Interviewer: The target is ribosome maturation factor RimM from Peptoniphilus: MKSKNDLTCIGEIINTFGIKGELKVRPFTDNIKRYSKLDYILLGQNKDSYEISSVRYDKGFVFLKLKGHDDINDVLKFKNSYLYIYDKDREKLPQGTFYVWDLIGKEVYDSNNEFLGILEKIDSYPANDVLVIKNENFRYYIPNVKEFVKDIGDVIIADPIEGMRE

The starting nanobody, numbered sequentially along its chain, is: ELQLVESGGGLVQAGGSLTVSCAASGFTFRRYLMGWSRQAPGKERELVAYIGALGYIKYEDTVKGRFTISRDNAKNTLYLQMNSLKPEDTAMYYCARLSSLDRSNGYWGQGTQVTVSG

Computed backbone of the complex, before any changes:
């Protein structure tokens, strides 16, 4: 189990937005409104800390501004960066829910004990999250519902159907 | 036909080291969750460690820091390096292809005896 000083990934910066330094974020948490409660965020490979100056929400995305980064040229470098908070700052989750970083990198097997791949990311959609499982040559896109995702533990157990593999 | 053949067991003094290995055949070794279990006389078989297809590892608490599980997918071979051995580690050690839903189940080899004296 990770310590309280470990990090939790809560989203990905997928693009800049406009010319005034907004960052479009795909959130990995069900409680998207938590972004408004954050004073700062850790970004990218180096986990550098940045103070948050504003948060807004639109169509399931989070739009962040970082203090002192008010021009698009100040923030282009953050494109495709992951967002983190310290574990001590994460909220207590309801039984049976998980933060994304608890899941990213877990091995995924089917109910027949065959390795399917590594959980690469979780794509959020209005109806459900989709687990993106990377194998050497292909990906599975498995809806995170009890019909297909059978267990989440040390490894993930999932049973895809035809059409979920690309 | 699926085969798991353990080797490398023997007698070792307390505090010593020993590596057991398992040669696997008859299935696509690199795609399966593999592990080691052990059974001491008069006791239930217990899972010692397991290792996933790409290297996820879990150890039973009593062996953490002393035992190292590894696999060589090119040689279809599973290893368990045992350091700082204690008399209570004395057991028959079994290689297993583990069930992903119930890791207490799987296909088992014939085992290799490890005896720790003194």
């Amino acid at each position: 189990m990770k310590s309280k000083n470990d990090l939790t990934c809560i989203g990905e910066i997928i693009n800049t937005f406009g010319i005034k330094g907004e960052l479009k974020v795909r959130p990995f948490t069900d409680n998207i409104k938590r972004y408004s409660k954050l004073d700062y965020i850790l970004l990218g490979q180096n986990k550098d800390s940045y103070e948050i100056s504003s948060v807004r929400y639109d169509k399931g995305f989070v739009f962040l501004k970082l203090k002192g980064h008010d021009d698009i040229n100040d923030v282009l470098k953050f494109k495709n960066s992951y967002l983190y908070i310290y574990d001590k700052d994460r909220e207590k989750l309801p039984q049976g829910t998980f933060y994304v970083w608890d899941l990213i990198g877990k091995e995924v097997y089917d109910s027949n004990n065959e390795f399917l791949g590594i959980l690469e990311k979780i794509d959020s959609y209005p109806a459900n999250d989709v687990l993106v499982i990377k194998n050497e040559n292909f990906r599975y896109y498995i809806p995170n519902v009890k019909e297909f995702v059978k267990d989440i533990g040390d490894v993930i157990i999932a049973d895809p159907i035809e059409g979920m593999r690309e | 036909e699926l085969q798991l053949v353990e080797s490398g067991g023997g007698l070792v003094q307390a505090g010593g080291s020993l590596t057991v290995s398992c040669a696997a055949s008859g299935f696509t070794f690199r795609r399966y969750l593999m592990g080691w279990s052990r059974q001491a006389p008069g006791k239930e078989r217990e899972l010692v460690a397991y290792i996933g297809a790409l290297g996820y590892i879990k150890y039973e608490d009593t062996v953490k820091g002393r035992f190292t599980i590894s696999r060589d997918n090119a040689k279809n071979t599973l290893y368990l390096q045992m350091n700082s051995l204690k008399p209570e580690d004395t057991a028959m050690y079994y290689c297993a292809r583990l069930s992903s839903l119930d890791r207490s189940n799987g296909y088992w080899g014939q085992g290799t005896q490890v005896t720790v004296s003194g």

Designer: All the structures and outcomes here are computed predictions, plausible but not verified by measurement.

Interviewer: With S99T+R103V, would the binder hold the target more firmly?

Designer: No, less firmly, the prediction says. Both positions lie in the binder's CDR3, where S99 grazes target N113 and R103 grazes target V155. The variant has no reliable pose, and such faint contacts don't explain the loss. The starting design remains the baseline.

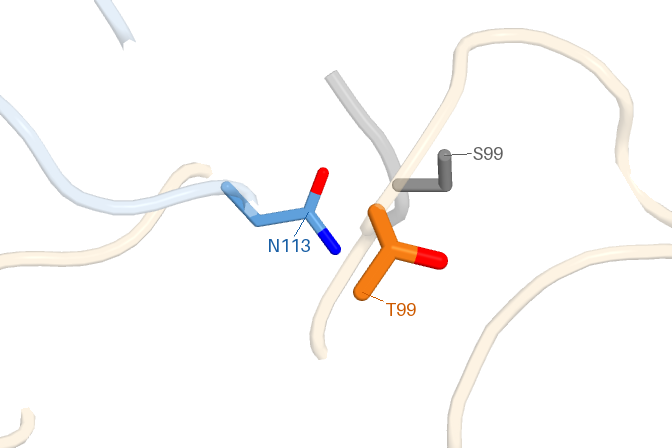
S99T near target N113, overlaid on the earlier pose, with the old side chain gray, the new one orange and target residues blue. Dashes in these pictures mark polar contacts in a single prediction; a bond that most other predictions lack is treated as absent in the text.

Interviewer: What's the verdict on S99G+S100K?

Designer: Unfavourable, with weaker predicted binding. Binder S100, in CDR3, rests against target Y109 and N113 and hydrogen-bonds to N113 and the D110 backbone. Lysine may be too long for that spot, and glycine may loosen the loop, but the variant's placement is uncertain. Neither mutation is kept.

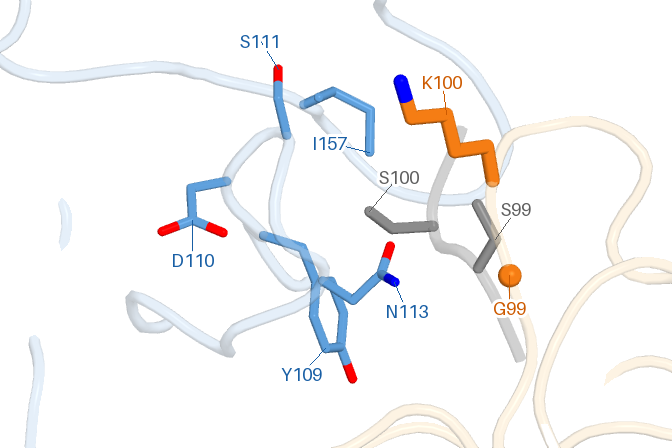
S99G+S100K overlaid on the earlier pose, near target Y109, D110 and N113.

Interviewer: Sort A53L+S100T into a bin: stronger binder, weaker binder or no change.

Designer: A much weaker binder, as modelled, so the baseline stands. Binder A53, in CDR2, makes backbone hydrogen bonds with target E107 and Y109 and lies against F115. No dependable pose emerges for the variant. Leucine could crowd that close approach, though threonine's share of the loss can't be separated out.

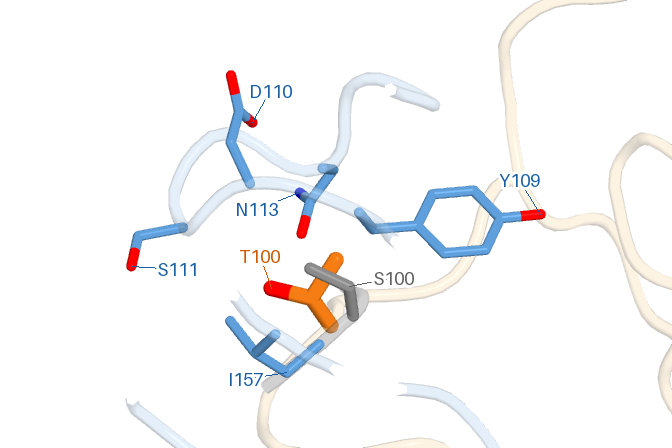
S100T overlaid on the earlier pose, near target Y109, N113 and I157.

Interviewer: Tell me what L54F+K58R does to affinity.

Designer: It lowers predicted affinity, and the pair is dropped. In CDR2, L54 nestles against target F115 and I118, while binder K58 forms a salt bridge with target D154. The mutations preserve hydrophobicity and charge, so their larger size or altered shape may be the trouble. The new contacts are too uncertain to tell.

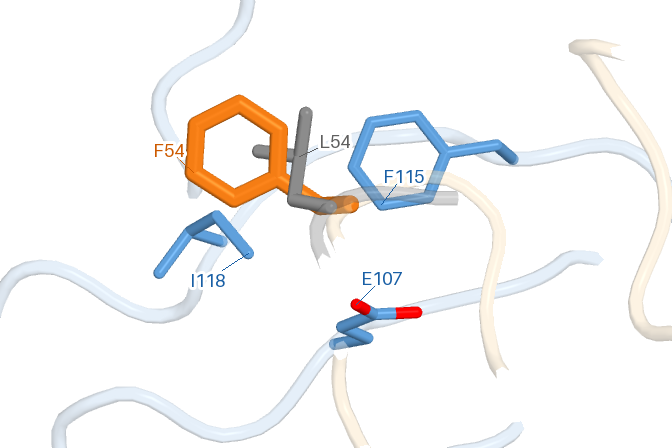
L54F with target E107, F115 and I118.

Interviewer: Would A53R+K58N give a firmer hold?

Designer: No, a far looser one is predicted, and the baseline stays. Arginine puts a long, charged side chain where binder A53 sits close to target E107, Y109 and F115. Asparagine removes the charge that pairs with target D154. Either could hurt, and there is no trustworthy pose to distinguish them.

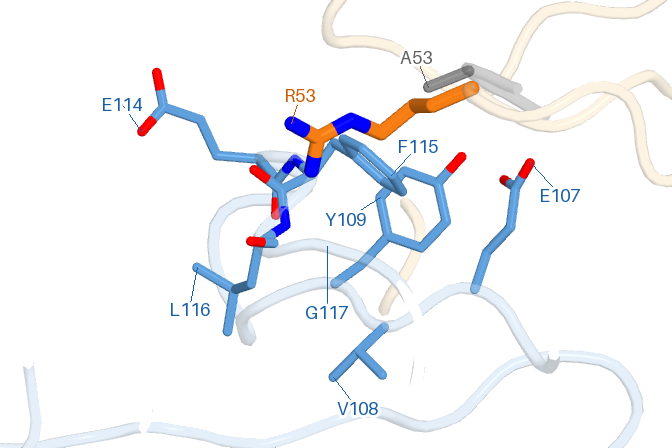
A53R overlaid on the earlier pose, near target E107, Y109 and F115.

Interviewer: What's the verdict on R31K+L101S?

Designer: Favourable: predicted binding improves, and both mutations enter the baseline. In CDR1, K31 keeps the backbone-to-backbone hydrogen bond with target F115, which needs no particular side chain. In CDR3, L101 leans on target I157, whereas serine only brushes I157 and N113. These contacts don't explain the gain, and neither mutation can take the credit alone.

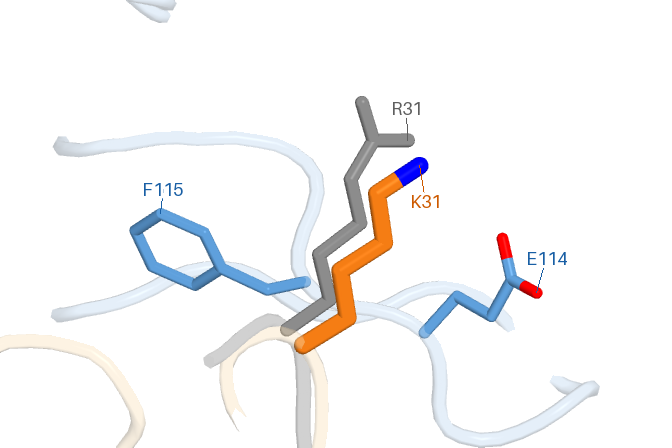
R31K with target E114 and F115.

Interviewer: Which bin for Y32F+S100R: stronger, weaker or unchanged?

Designer: Far weaker in the prediction, so neither carries forward. Binder Y32, in CDR1, rests on target N113, which also hydrogen-bonds with binder S100. Phenylalanine removes a hydroxyl and arginine adds bulk and charge, so both could disturb the fit around the same asparagine. The variant can't be placed with confidence.

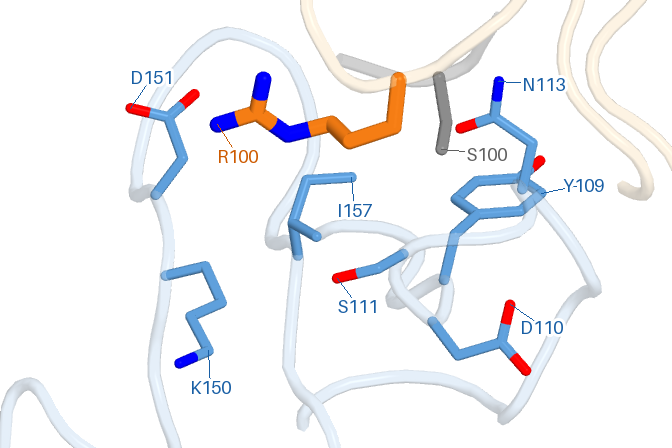
S100R with target Y109, N113, D151 and I157.

Interviewer: What does L54I+S100G do to affinity?

Designer: It lowers the computed affinity, leaving the baseline as it is. Binder I54 still meets target F115 and I118 and now lies against E107, but the backbone hydrogen bond to E107 is gone. Binder G100 keeps its backbone bond to target N113 while losing serine's other hydrogen bond there and its packing against Y109. Those losses plausibly outweigh new packing by binder A53 on target Y109 and binder S101 on target D151.

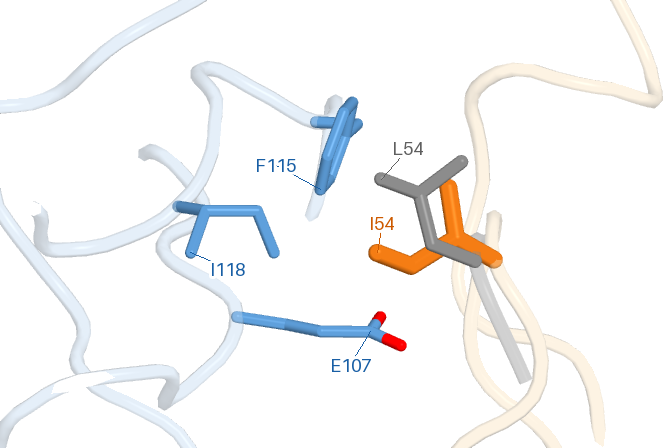
L54I with target E107, F115 and I118.

Interviewer: Would the binder grip more firmly with Y32D+L98N?

Designer: No, it is expected to grip far less firmly, and both are discarded. Binder Y32 lies against target N113, which L98 in CDR3 just skims. Swapping two large side chains for small polar ones may remove support for the loops, and aspartate could be repelled by target E114. Without a reliable pose, both ideas remain inferences.

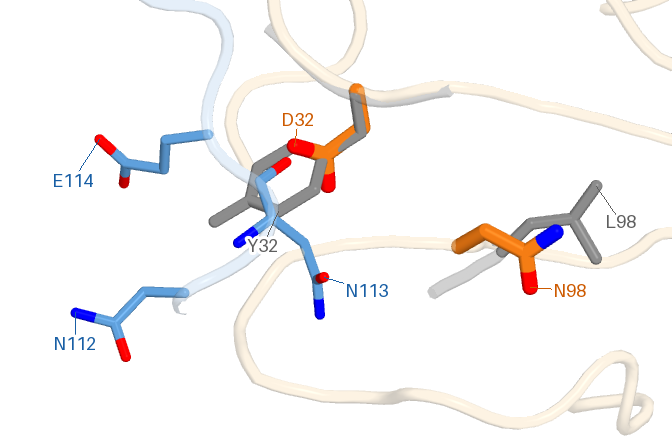
Y32D+L98N overlaid on the earlier pose, near target N112, N113 and E114.

Interviewer: Your verdict on Y32L+S100Y?

Designer: Strongly unfavourable, with much weaker predicted binding. The binder loses the ring that position 32 sets against target N113, and gains one where a small serine fits beside target Y109 and N113. Its new placement is unresolved. Three different replacements of Y32 now accompany large losses, which suggests tyrosine matters, although each comes with a second mutation. The baseline holds.

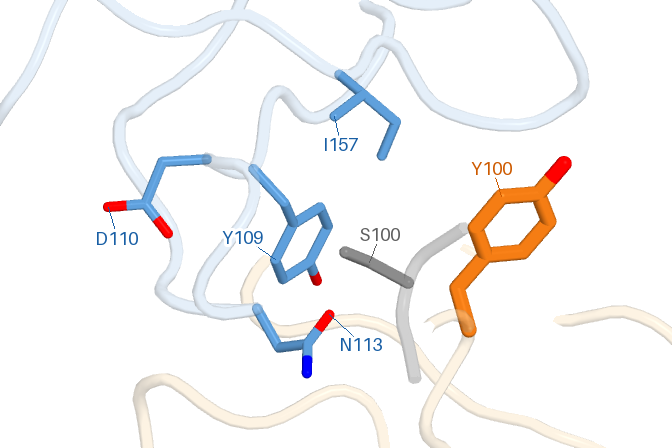
S100Y overlaid on the earlier pose, near target Y109, N113 and I157.

Interviewer: Sort L54A+S99D: stronger, weaker or no change?

Designer: A stronger binder by prediction, and the new baseline. Binder A54 keeps the backbone hydrogen bond to target E107, still meets F115 and I118, and adds packing against E107. Binder D99, like serine, only grazes target N113. Elsewhere, binder A53 settles against target Y109, and binder S101 against target I157. Alanine may let CDR2 sit more snugly than leucine, isoleucine or phenylalanine allows, but the aspartate could contribute too.

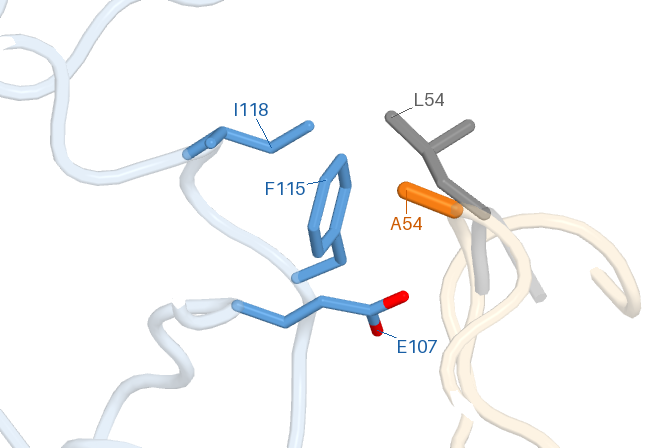
L54A with target E107, F115 and I118.

Interviewer: Tell me how Y50G+G52A affects affinity.

Designer: It sharply lowers predicted affinity, so the pair is set aside. In CDR2, Y50 hydrogen-bonds to target D154, and binder G52 lightly touches target E107 and Y109. Glycine removes the tyrosine's ring and hydroxyl, while even a methyl at 52 might crowd the interface. No convincing pose is available to check either explanation.

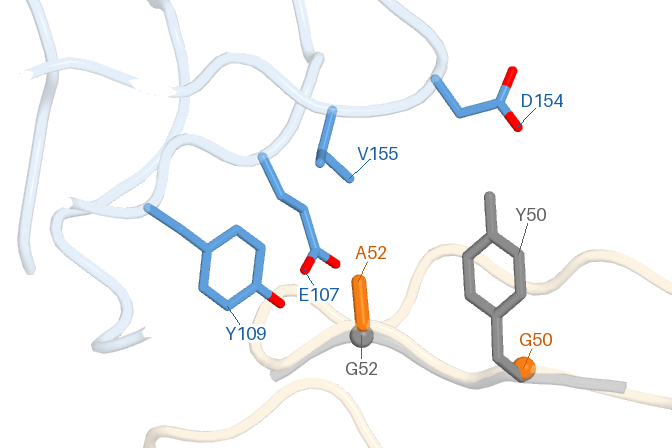
Y50G+G52A overlaid on the earlier pose, near target E107, Y109 and D154.

Interviewer: With L33M+S100V, would the hold be firmer?

Designer: Yes, firmer as modelled, and both join the baseline. In CDR1, M33 retains leucine's contact with target Y109 and also reaches V155. Binder V100 keeps the packing against target Y109 and N113 and the backbone bond to N113, and adds I157. Flexible methionine and compact valine seem to cover this hydrophobic patch more fully. Meanwhile, target D154 loses its salt bridge with binder K58 but gains a hydrogen bond from binder Y56, and binder S101 eases away from target I157.

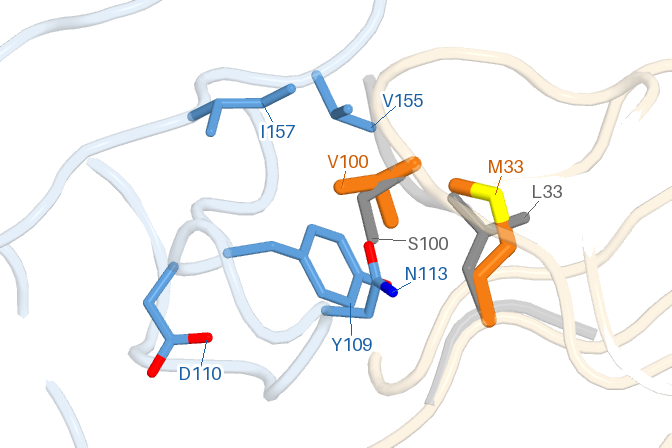
L33M+S100V with target Y109, N113, V155 and I157.

Interviewer: What's the verdict on V100S+R103V?

Designer: Very unfavourable, with far weaker computed binding, so the baseline is retained. Serine at binder position 100 gives up the contact with target I157. Binder R103 forms a salt bridge with target D154 in this baseline, whereas valine finds no lasting contact. Binder Y56 also loses its hydrogen bond to D154. Binder K58 regains its bridge to that aspartate and binder S101 returns to target I157, but apparently they can't compensate.

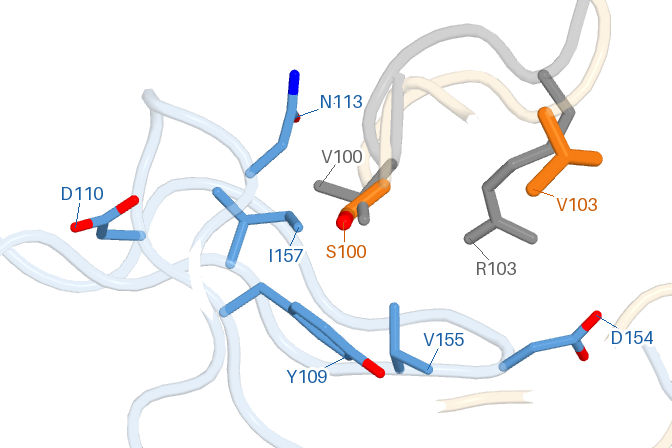
V100S+R103V with target Y109, N113, D154 and I157.

Interviewer: Where does Y56M+S101D belong: stronger, weaker or no change?

Designer: Essentially no change in predicted binding, and it isn't adopted. In CDR2, M56 keeps the backbone bond and packing with target E107 but loses tyrosine's contacts with D154. Binder S101 skims target N113 and I157, and aspartate skims only I157. Binder D99 gains packing and a hydrogen bond with target N113, which may offset the losses.

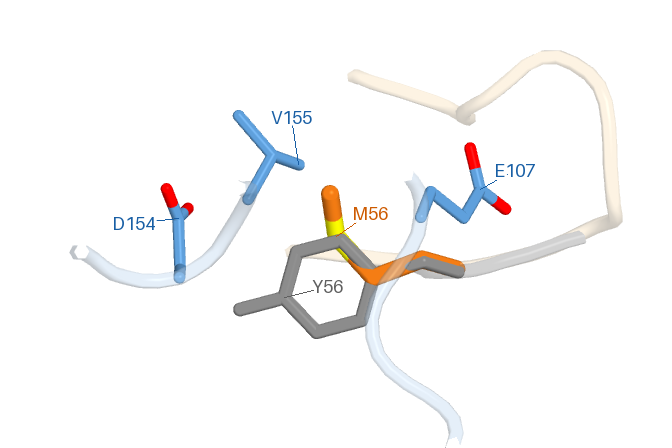
Y56M with target E107, D154 and V155.

Interviewer: What does A53R+V100S do to affinity?

Designer: It greatly lowers the expected affinity, and neither is kept. Binder A53 fits against target Y109 and F115, and binder V100 reaches target I157. The variant has no reliable pose, but arginine probably crowds the first site while serine offers less hydrophobic surface at the second. Every trial that enlarges A53 fares far worse, though none changes it alone.

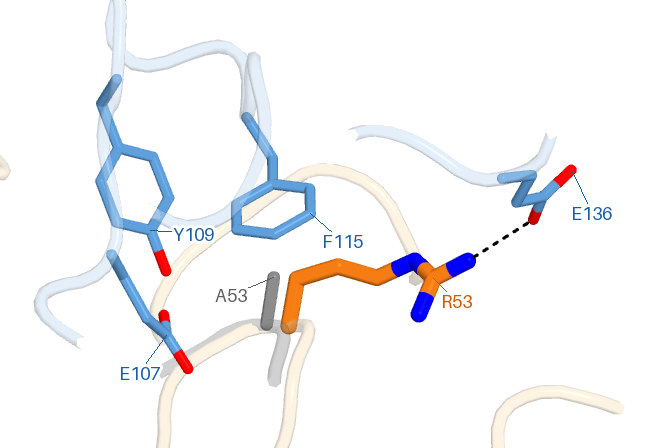
A53R with target E107, Y109, F115 and E136.

Interviewer: Which design ranks best overall?

Designer: The one carrying R31K+L33M+L54A+S99D+S100V+L101S. It is predicted to bind far better than the start, with a confidently modelled interface: ELQLVESGGGLVQAGGSLTVSCAASGFTFRKYMMGWSRQAPGKERELVAYIGAAGYIKYEDTVKGRFTISRDNAKNTLYLQMNSLKPEDTAMYYCARLDVSDRSNGYWGQGTQVTVSG

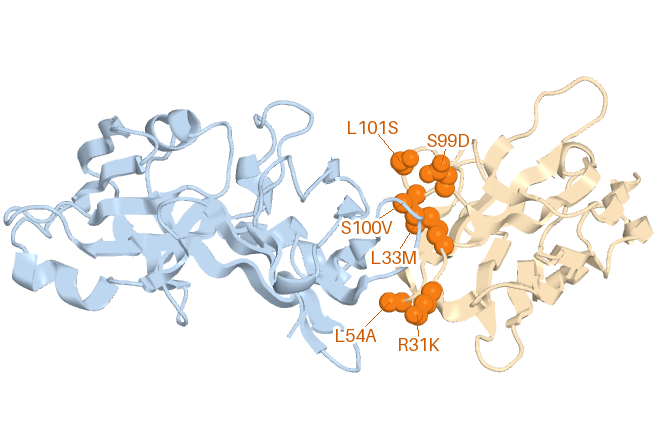
The whole final complex, with the target pale blue, the binder pale orange and side chains that differ from the start as orange spheres.

Interviewer: What does this target want from a binder?

Designer: The predictions favour a close-fitting CDR2, with binder positions 53 to 56 making backbone hydrogen bonds to target E107 and small alanines at 53 and 54 against target F115. They favour moderately sized hydrophobic side chains, binder M33 and V100, over target Y109, V155 and I157. In CDR1, Y32 lies against target N113 and E114, while binder K31 holds target F115 through its backbone. Target D154 is met by hydrogen-bond donors and a positive charge, here binder Y50, Y56 and R103, although Y56 appears replaceable.

Because the mutations come in pairs, each single-position preference is an inference. With that limit, the predictions favour keeping the binder's Y32, Y50, G52 and R103, and avoiding bulk at 53 and 54 and long, charged or aromatic side chains at 100.